The surface of the target, a bacterial glyoxalase, that this antibody Fv covered centred on an acidic strand and the loops at either end of it. A helix with charged side chains lay to one side, and a neighbouring strand offered hydrophobic ones. Every structure and every effect on binding described here was computed from predicted complexes, and none was measured.

Target sequence: MLTDSKVMANIPAADLERARRFYADKLGLEPTDENPGGLFYTTAGGTSFHLYETDQAGKAGHTIAQFHVADVRKEVDDLGTKGISFEHYDMPGVTWDGDVAGMGDAGHAAWFKDSEDNILCIDDMVPA

Starting Fv: VH: QITLKESGPTLVKPTQTLTLTCTFSGFSADDVPFKLSWIRQPPGKALEWLASIFSMYPNLYNPSLKSRLTVTKDTSKNQVVLTMTNMDPVDTATYYCARLRLTEDRYWGQGTLVTVSS VL: DIQMTQSPSSLSTSVGDRVTITCRASQDIYSYLAWYQQKPGKAPKLLIYDATKLKSGVASRFSGSGSGTDFTFTISSLQPEDVATYFCQQSKDYPLTFGQGTKLEIK

This is the structural model for those sequences.
Amino acid sequence: MLTDSKVMANIPAADLERARRFYADKLGLEPTDENPGGLFYTTAGGTSFHLYETDQAGKAGHTIAQFHVADVRKEVDDLGTKGISFEHYDMPGVTWDGDVAGMGDAGHAAWFKDSEDNILCIDDMVPA
Amino acid sequence: QITLKESGPTLVKPTQTLTLTCTFSGFSADDVPFKLSWIRQPPGKALEWLASIFSMYPNLYNPSLKSRLTVTKDTSKNQVVLTMTNMDPVDTATYYCARLRLTEDRYWGQGTLVTVSS
Amino acid sequence: DIQMTQSPSSLSTSVGDRVTITCRASQDIYSYLAWYQQKPGKAPKLLIYDATKLKSGVASRFSGSGSGTDFTFTISSLQPEDVATYFCQQSKDYPLTFGQGTKLEIK
Repeated sequence: MLTDSKVMANIPAADLERARRFYADKLGLEPTDENPGGLFYTTAGGTSFHLYETDQAGKAGHTIAQFHVADVRKEVDDLGTKGISFEHYDMPGVTWDGDVAGMGDAGHAAWFKDSEDNILCIDDMVPA
Repeated sequence: QITLKESGPTLVKPTQTLTLTCTFSGFSADDVPFKLSWIRQPPGKALEWLASIFSMYPNLYNPSLKSRLTVTKDTSKNQVVLTMTNMDPVDTATYYCARLRLTEDRYWGQGTLVTVSS
Repeated sequence: DIQMTQSPSSLSTSVGDRVTITCRASQDIYSYLAWYQQKPGKAPKLLIYDATKLKSGVASRFSGSGSGTDFTFTISSLQPEDVATYFCQQSKDYPLTFGQGTKLEIK
């Protein structure tokens, strides 16, 4: 049964070195390990993902990973200074304040694309 | 504290099989990601990578030595074992196990000198 | 396989001098390069990783530069304790490969 297992997300990249540069330069994330299949990242929050090379990157059309942060507005501002543009979606129950989506009492979120056209999200709706 | 230590014979006769054990602590053989490498250094010569064992990927071996090398992992003992067949005097070297990540988080065992002679 | 060509093979110079060692990769390794110091009978000690980043606790007189195929390691002012063999290591592709080493001595 998988209830005792650990889970790791796989984030696709059409160009692994381009993705590595984006994650480092824009998101402040460096890989901690590797194997021939790709690069491993472990955040200070204690979770991990695997960045791997595939021609299927950017084709999902939906959020593929979500980062839980303490302050969405602060992160949007910081990422904006790095040149990240944020996505806007027409969703019921969402009030936009600039690039930040308000979810009422539930919290805030923002979306952007990485260098591989994957859709990523940041939010404060789940405790970090 | 991460530590690694090589153990095994220090003298081997030609044609014999060498078995070296890397015992480590401060990380677990069932971690994901997991990686451990074997590297040797003949006296006065460059380091030569022998093999790596990974989580989530098949073992890799130095192509010039591939038929002679086997690496296995014993998760319960936090050990990785290198086996090298048909030893020859040219295989005399210091053998290291190492945990070589992409960051500064790199650890080497102290190494063990293996002499191959009659 | 990625061949690492290191130069010079040995170097004898004076305390306080600037030391420069180079490594050239046979193909693009981006920044996947490390520099090690090794003293006789000891395991290698990491000095520089990711081509240019100084390992925590390593003296600031050590530095690395370069990317792609051409890399340089520098000791800005040689100290007596720096007598050792220095070598580069690439981790872009397997097999992992190492420079032949530079034996550094004091006149």

Antibody residues carry HC for the heavy chain or LC for the light chain, and residues without either label belong to the target. Numbering is sequential along each chain and follows no antibody scheme. Each variant was made from the incumbent, the best design at that point.

The first variant changed HC Leu36 to Ile in CDR-H1, and predicted affinity was essentially unchanged. Neither side chain made steady contact with the target, which probably explains the indifference to this swap of isomers. The starting design remained the incumbent.

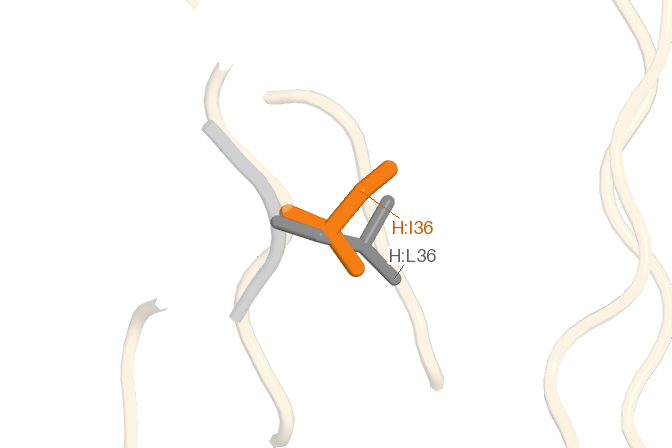
HC Leu36 to Ile is shown with the old side chain gray and the new one orange, while target residues, blue in close-ups, are too distant to appear. Only one of the repeated predictions is pictured each time, with dashes for its possible hydrogen bonds; a bond that most other predictions lack is treated as absent in the text.

Mutating HC Phe54 to Trp in CDR-H2 gave higher predicted affinity. The phenyl ring had rested against Asn35 and Pro36, whereas the larger indole kept Asn35 and exchanged Pro36 for Asp33 and Phe40. Reaching an aromatic partner on the neighbouring strand plausibly helped. Elsewhere, LC Ser31 gained a hydrogen bond to Arg20, and HC Lys35 lost its salt bridge to Asp33. This variant became the incumbent.

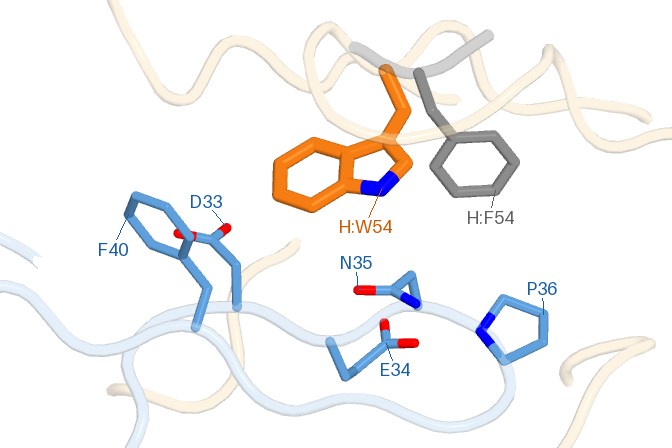
HC Phe54 to Trp is shown beside target Asp33, Asn35, Pro36 and Phe40.

With HC Leu102 to Tyr in CDR-H3, predicted affinity was far lower. The leucine had packed against Pro31, Asp33 and Glu34 while its backbone hydrogen-bonded to that of Thr32. Tyrosine kept the packing and added a hydrogen bond to Arg20, but the backbone pairing disappeared. The bulkier ring may have pushed the loop out of register with the strand.

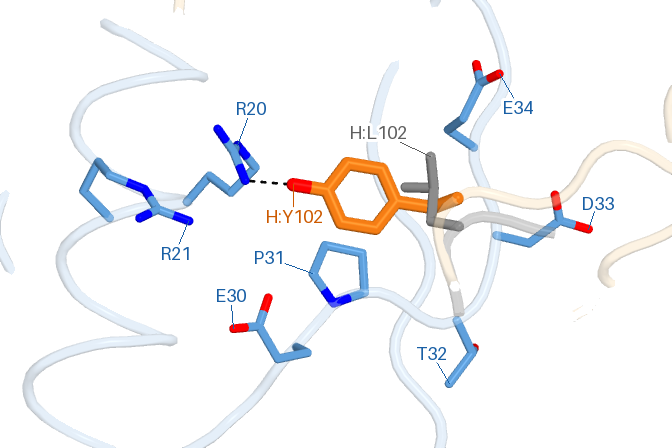
HC Leu102 to Tyr is shown with target Arg20 and the stretch from Glu30 to Glu34.

Changing LC Ser31 to Ile in CDR-L1 lowered predicted affinity. Serine had hydrogen-bonded to Arg20, and isoleucine, which has no hydroxyl, found no lasting partner. The salt bridge from LC Asp50 to Arg20 also went. New packing elsewhere apparently did not compensate for depriving this arginine of its polar partners.

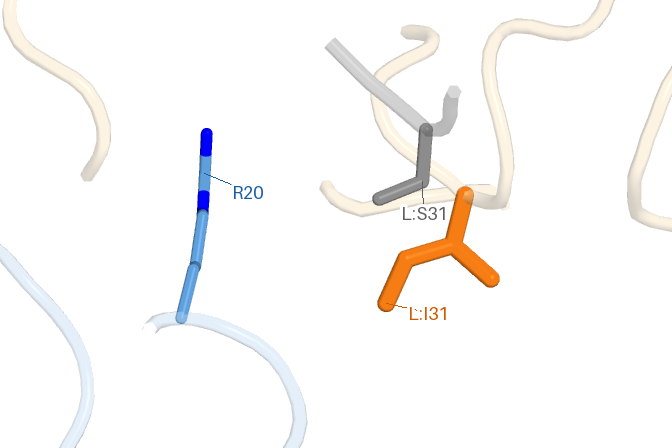
LC Ser31 to Ile is shown next to target Arg20.

At the adjacent position, LC Tyr32 to Asp also gave lower predicted affinity. The tyrosine had hydrogen-bonded to both Glu17 and Arg20 on the helix and lain against the arginine. Aspartate formed a salt bridge with Arg20, but LC Ser31 and LC Asp50 lost their own bonds to it. A complementary charge thus seemed a poor exchange for a ring that supplied both packing and hydrogen bonds.

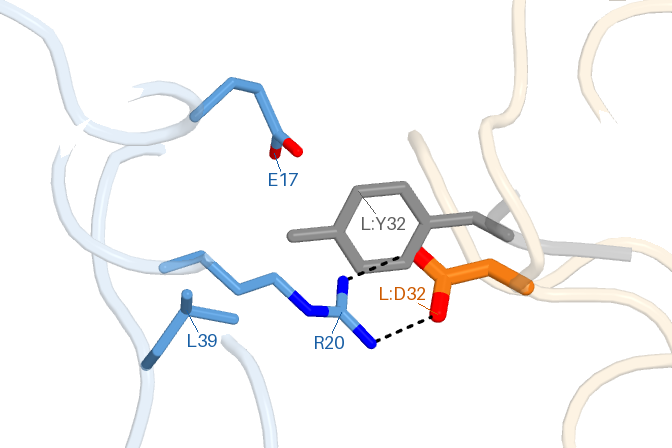
LC Tyr32 to Asp is shown among target Glu17, Arg20 and Leu39.

The next variant combined HC Val32 to Gln, HC Arg101 to Leu and LC Tyr32 to Phe, and its predicted affinity was much lower. In CDR-H1, glutamine lost the valine's glancing contact with Phe40. In CDR-H3, leucine lay against Asp33 but could not replace the arginine's salt bridge to it. Phenylalanine packed against Arg20 and Leu39 without the tyrosine's hydrogen bonds. Removing polar contacts from both strand and helix was a likely cause, although the mutations' shares could not be separated.

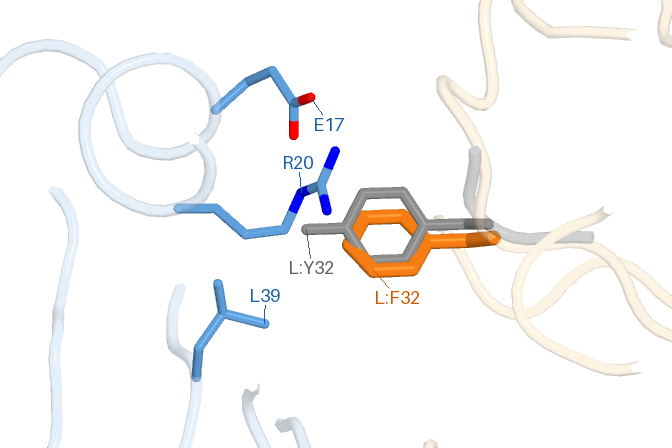
LC Tyr32 to Phe is shown with target Glu17, Arg20 and Leu39.

Pairing HC Pro33 to Ile with HC Leu36 to Ile in CDR-H1 left predicted affinity lower. HC Ile33 touched Asp33 and Phe40 just as the proline had, and HC Ile36 stayed out of the interface. HC Val32 even gained contact with Lys6 and Met8, and HC Lys35 recovered its salt bridge to Asp33. The contacts did not explain the decline.

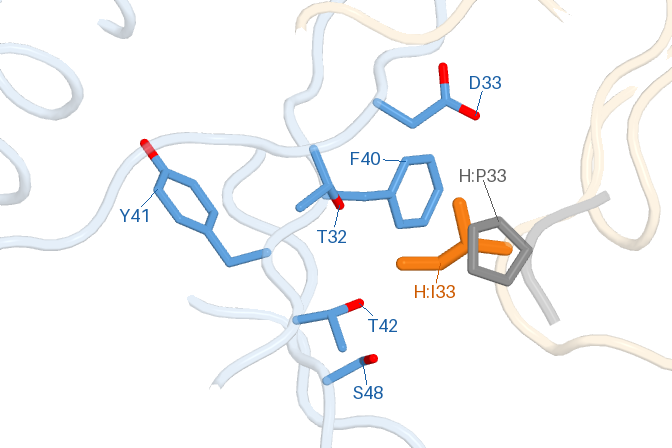
HC Pro33 to Ile is shown near target Asp33, Phe40, Thr42 and Ser48.

When HC Pro33 to Ile came with HC Trp54 to His and HC Thr103 to Gln, predicted affinity was higher. The isoleucine now reached Met8 as well as Asp33 and Phe40. Histidine kept the tryptophan's contact with Phe40 and hydrogen-bonded to Asp33, a fitting role for a polar ring between an aromatic residue and an acid. In CDR-H3, glutamine replaced the threonine's packing against Thr32 with a hydrogen bond to the Pro31 backbone.

Salt bridges also formed from HC Asp30 to Lys6 and from HC Lys35 to Asp33, while LC Ser31 let go of Arg20. No single mutation could be credited, and all three passed into the new incumbent.

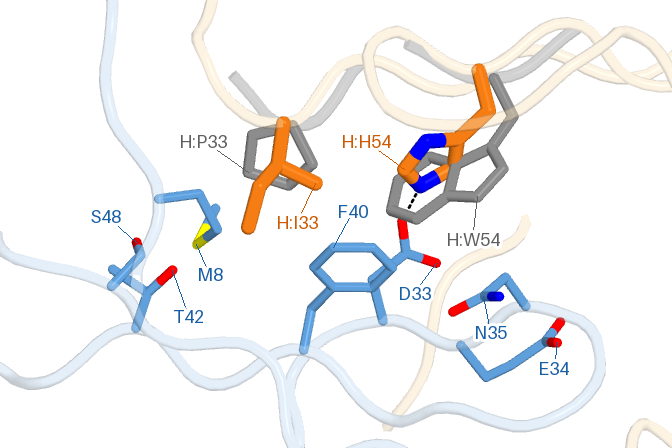
HC Pro33 to Ile and HC Trp54 to His are shown with target Met8, Asp33, Asn35 and Phe40.

LC Tyr32 to Trp, together with LC Ser91 to Thr in CDR-L3, brought lower predicted affinity. Tryptophan preserved the hydrogen bond to Glu17 and the packing against Arg20 and Leu39, but it no longer hydrogen-bonded to Arg20 or packed against Glu17. Threonine lost the serine's marginal contact with Glu34. A poorer match to the helix was one plausible reason.

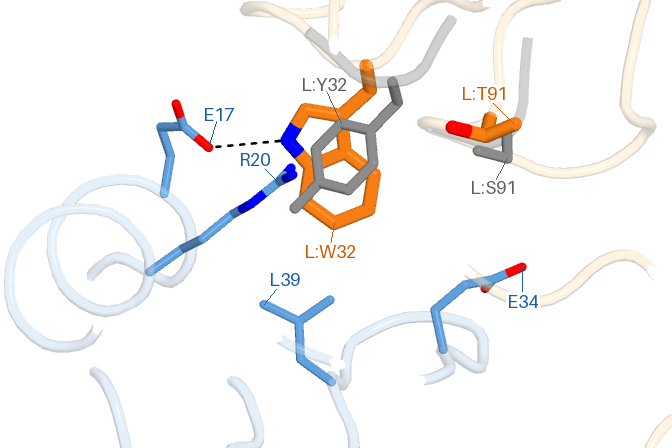
LC Tyr32 to Trp and LC Ser91 to Thr are shown with target Glu17, Arg20, Glu34 and Leu39.

For HC Arg101 to Lys combined with LC Tyr32 to Trp, predicted affinity was again lower than the incumbent's. Lysine stayed against Asp33 but lacked the arginine's hydrogen bond to the Thr32 backbone. Tryptophan touched Arg20, Glu34 and Leu39 and made neither of the tyrosine's hydrogen bonds. Conserving charge and aromatic character had not conserved the polar contacts, which may account for the result.

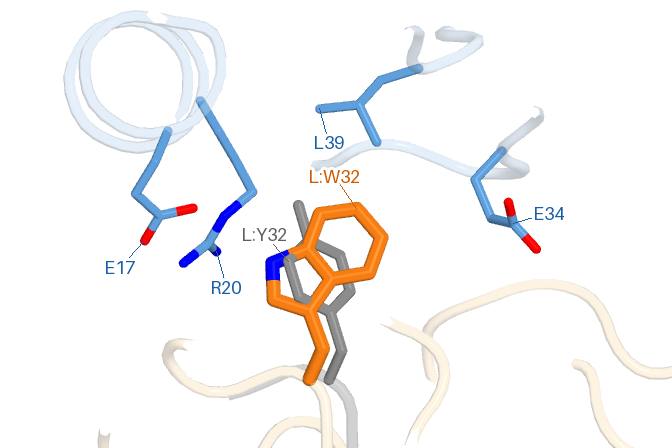
LC Tyr32 to Trp is shown beside target Glu17, Arg20, Glu34 and Leu39.

A variant carrying HC Met56 to Tyr and HC Leu60 to Tyr in CDR-H2, plus LC Tyr30 to Lys in CDR-L1, had far lower predicted affinity. Each new side chain kept its predecessor's partners: Met8 and Phe40 for HC Tyr56, Pro36 for HC Tyr60, and Glu17 for LC Lys30. The losses were indirect, as HC His54 parted from Asp33 and Phe40 and HC Asp30 lost its salt bridge to Lys6. Larger rings in CDR-H2 may have crowded the histidine out of place.

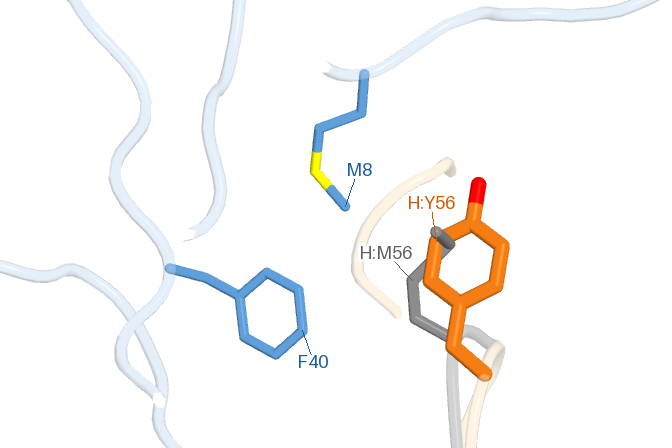
HC Met56 to Tyr is shown against target Met8 and Phe40.

Mutating HC His54 to Tyr while reverting HC Gln103 to Thr lowered predicted affinity sharply. Tyrosine lay against Asn35 and Pro36, as the original phenylalanine had, and gave up Asp33 and Phe40. Threonine returned to Thr32 at the expense of the bond to the Pro31 backbone, and HC Asp30 lost its hold on Lys6. The drop probably reflected the undoing of several of the incumbent's polar contacts at once.

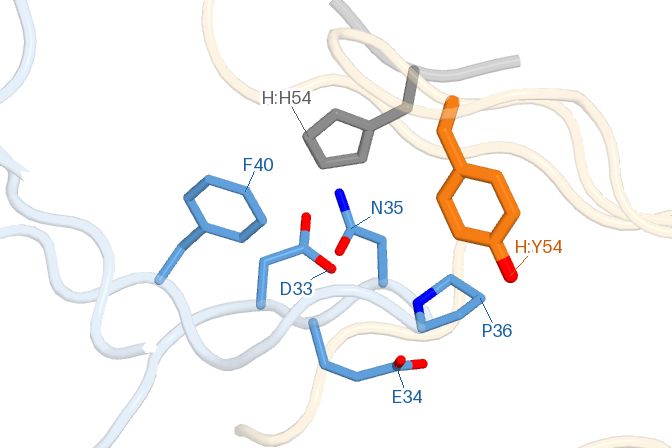
HC His54 to Tyr is shown with target Asp33, Asn35, Pro36 and Phe40.

Next came HC Lys35 to His, HC Tyr57 to Arg and HC Leu102 to Ile, one in each heavy-chain CDR, and predicted affinity was much lower. Histidine traded the lysine's salt bridges to Asp33 and Glu34 for a hydrogen bond and packing with Asp33. Arginine kept only Asn35, where the tyrosine had also engaged Phe40 and His50. Isoleucine, which branches close to the main chain, lost Glu34 and the backbone pairing with Thr32. HC His54 also lost its bond to Asp33, so there were several possible causes.

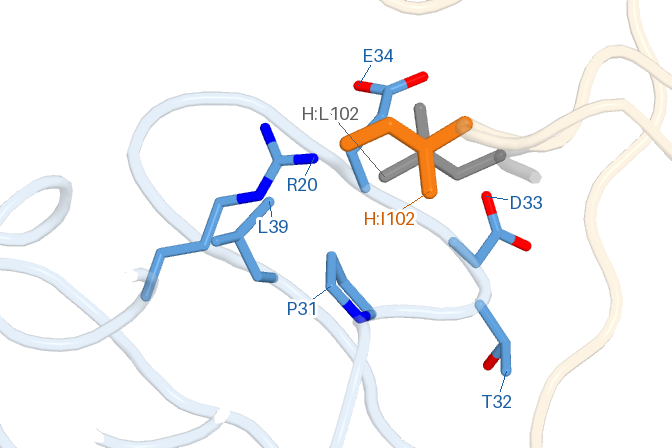
HC Leu102 to Ile is shown along target Pro31, Thr32, Asp33 and Glu34.

HC Leu102 to Arg with LC Tyr32 to Arg resulted in far lower predicted affinity. HC Arg102 retained the leucine's packing and backbone bond but brought a positive charge close to Arg20, and LC Arg32 abandoned the helix. Both arginines formed salt bridges with Glu34, while HC Lys35 lost its own and HC His54 disengaged from Asp33 and Phe40. The added charges seemed to compete for an acid that already had a partner.

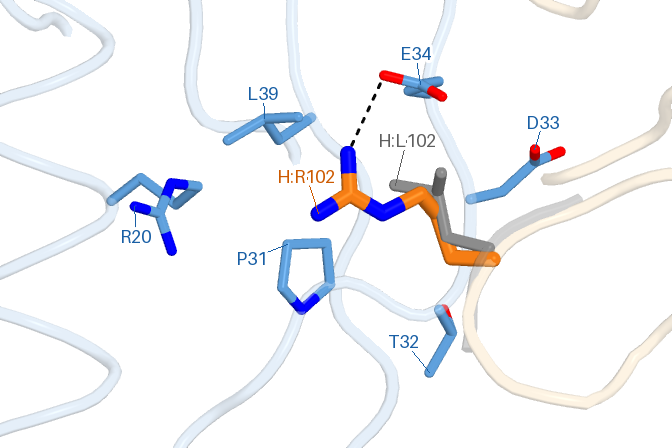
HC Leu102 to Arg is shown with target Arg20, Leu39 and the stretch from Pro31 to Glu34.

After HC Arg101 to Gln, HC Leu102 to Lys and LC Tyr32 to Thr were made together, predicted affinity was far lower as well. The original residues had held the acidic strand and the helix. The variant could not be placed reliably on the target, so nothing could be said of its new contacts.

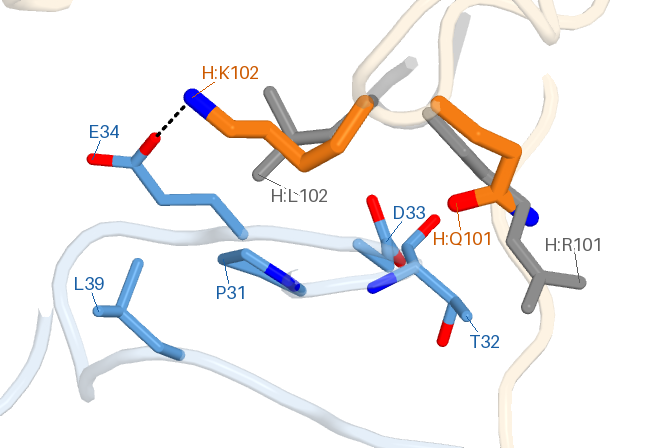
HC Leu102 to Lys and HC Arg101 to Gln are shown near target Pro31, Thr32, Asp33 and Glu34.

On its own, HC Leu60 to His in CDR-H2 gave lower predicted affinity. Leucine had sat against Pro36, whereas histidine only grazed Asn35. LC Tyr94 also shifted its hydrogen bond from Glu34 to Asn35. The proline ring appeared better served by the hydrophobic leucine.

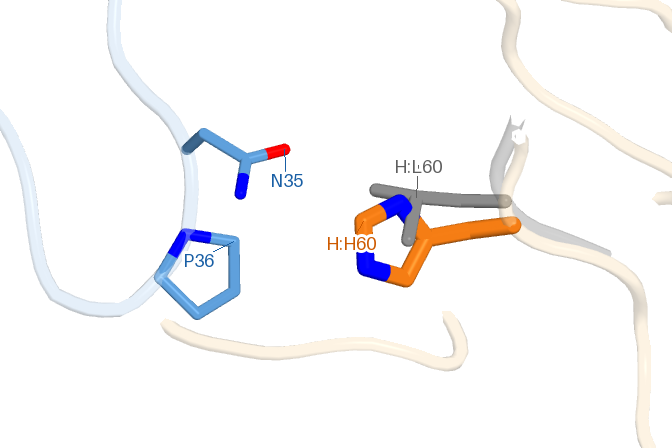
HC Leu60 to His is shown beside target Asn35 and Pro36.

Combining HC Val32 to Leu with HC Lys35 to His in CDR-H1 produced higher predicted affinity. The longer leucine kept the valine's contact with Lys6 and added Met8. Histidine gave up the lysine's salt bridges and its bond to the Glu34 backbone, and instead packed against Asp33 and hydrogen-bonded to it. HC Met56 gained a backbone hydrogen bond to Asn35, although HC Asp30 lost its salt bridge and HC Arg101 its bond to Thr32.

Broader hydrophobic contact and a closer fit around Asp33 may have outweighed those losses, but neither mutation was tested alone. HC His35 had made the same contacts in an earlier variant that fared badly, which suggests that its companions there were at fault. Both mutations were carried forward.

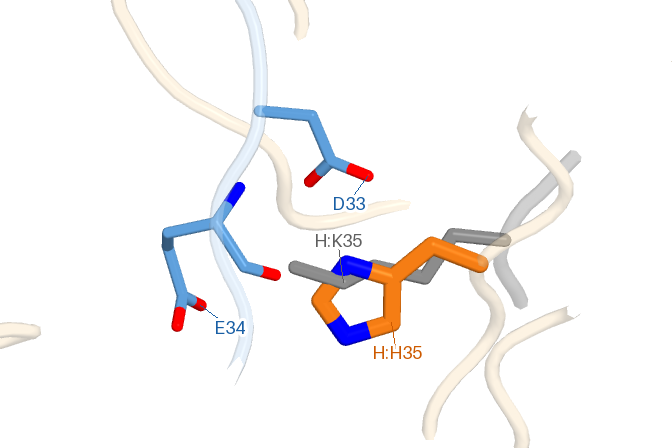
HC Lys35 to His is shown with target Asp33 and Glu34.

This last incumbent was the best design overall, with a confidently modelled interface and far higher predicted affinity than the start. Its net mutations were HC Val32 to Leu, HC Pro33 to Ile, HC Lys35 to His, HC Phe54 to His and HC Thr103 to Gln. The light chain was unchanged.

Final Fv: VH: QITLKESGPTLVKPTQTLTLTCTFSGFSADDLIFHLSWIRQPPGKALEWLASIHSMYPNLYNPSLKSRLTVTKDTSKNQVVLTMTNMDPVDTATYYCARLRLQEDRYWGQGTLVTVSS VL: DIQMTQSPSSLSTSVGDRVTITCRASQDIYSYLAWYQQKPGKAPKLLIYDATKLKSGVASRFSGSGSGTDFTFTISSLQPEDVATYFCQQSKDYPLTFGQGTKLEIK

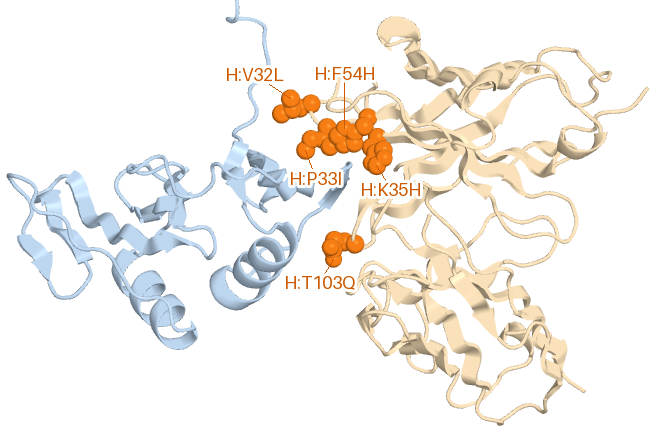
The whole final complex is shown with the target pale blue, the binder pale orange and the side chains that differ from the start as orange spheres.

The predictions favored a binder that met the acidic strand with well-placed hydrogen bonds and close packing. HC His35 and HC His54 both bonded to Asp33, with HC Arg101 lying against it, while HC Leu102 paired with the Thr32 backbone and HC Gln103 reached that of Pro31. Around this centre they favored aliphatic or flexible hydrophobic side chains, with HC Leu32, HC Ile33 and HC Met56 covering the patch formed by Met8 and Phe40, and HC Leu60 joining the ring of HC Tyr57 at Pro36. At the helix they favored LC Tyr32, which bonded to both Glu17 and Arg20, supported by an acid at LC Asp50.

The changes to avoid were replacements of HC Leu102, HC Arg101 or LC Tyr32, since every variant carrying one had lower predicted affinity, though often alongside other mutations. The predictions also went against variants with extra tyrosines in CDR-H2, extra positive charges near Arg20 and Glu34, or a hydrophobic residue in place of LC Ser31. On this surface, a new salt bridge did not raise predicted affinity when it displaced an existing one.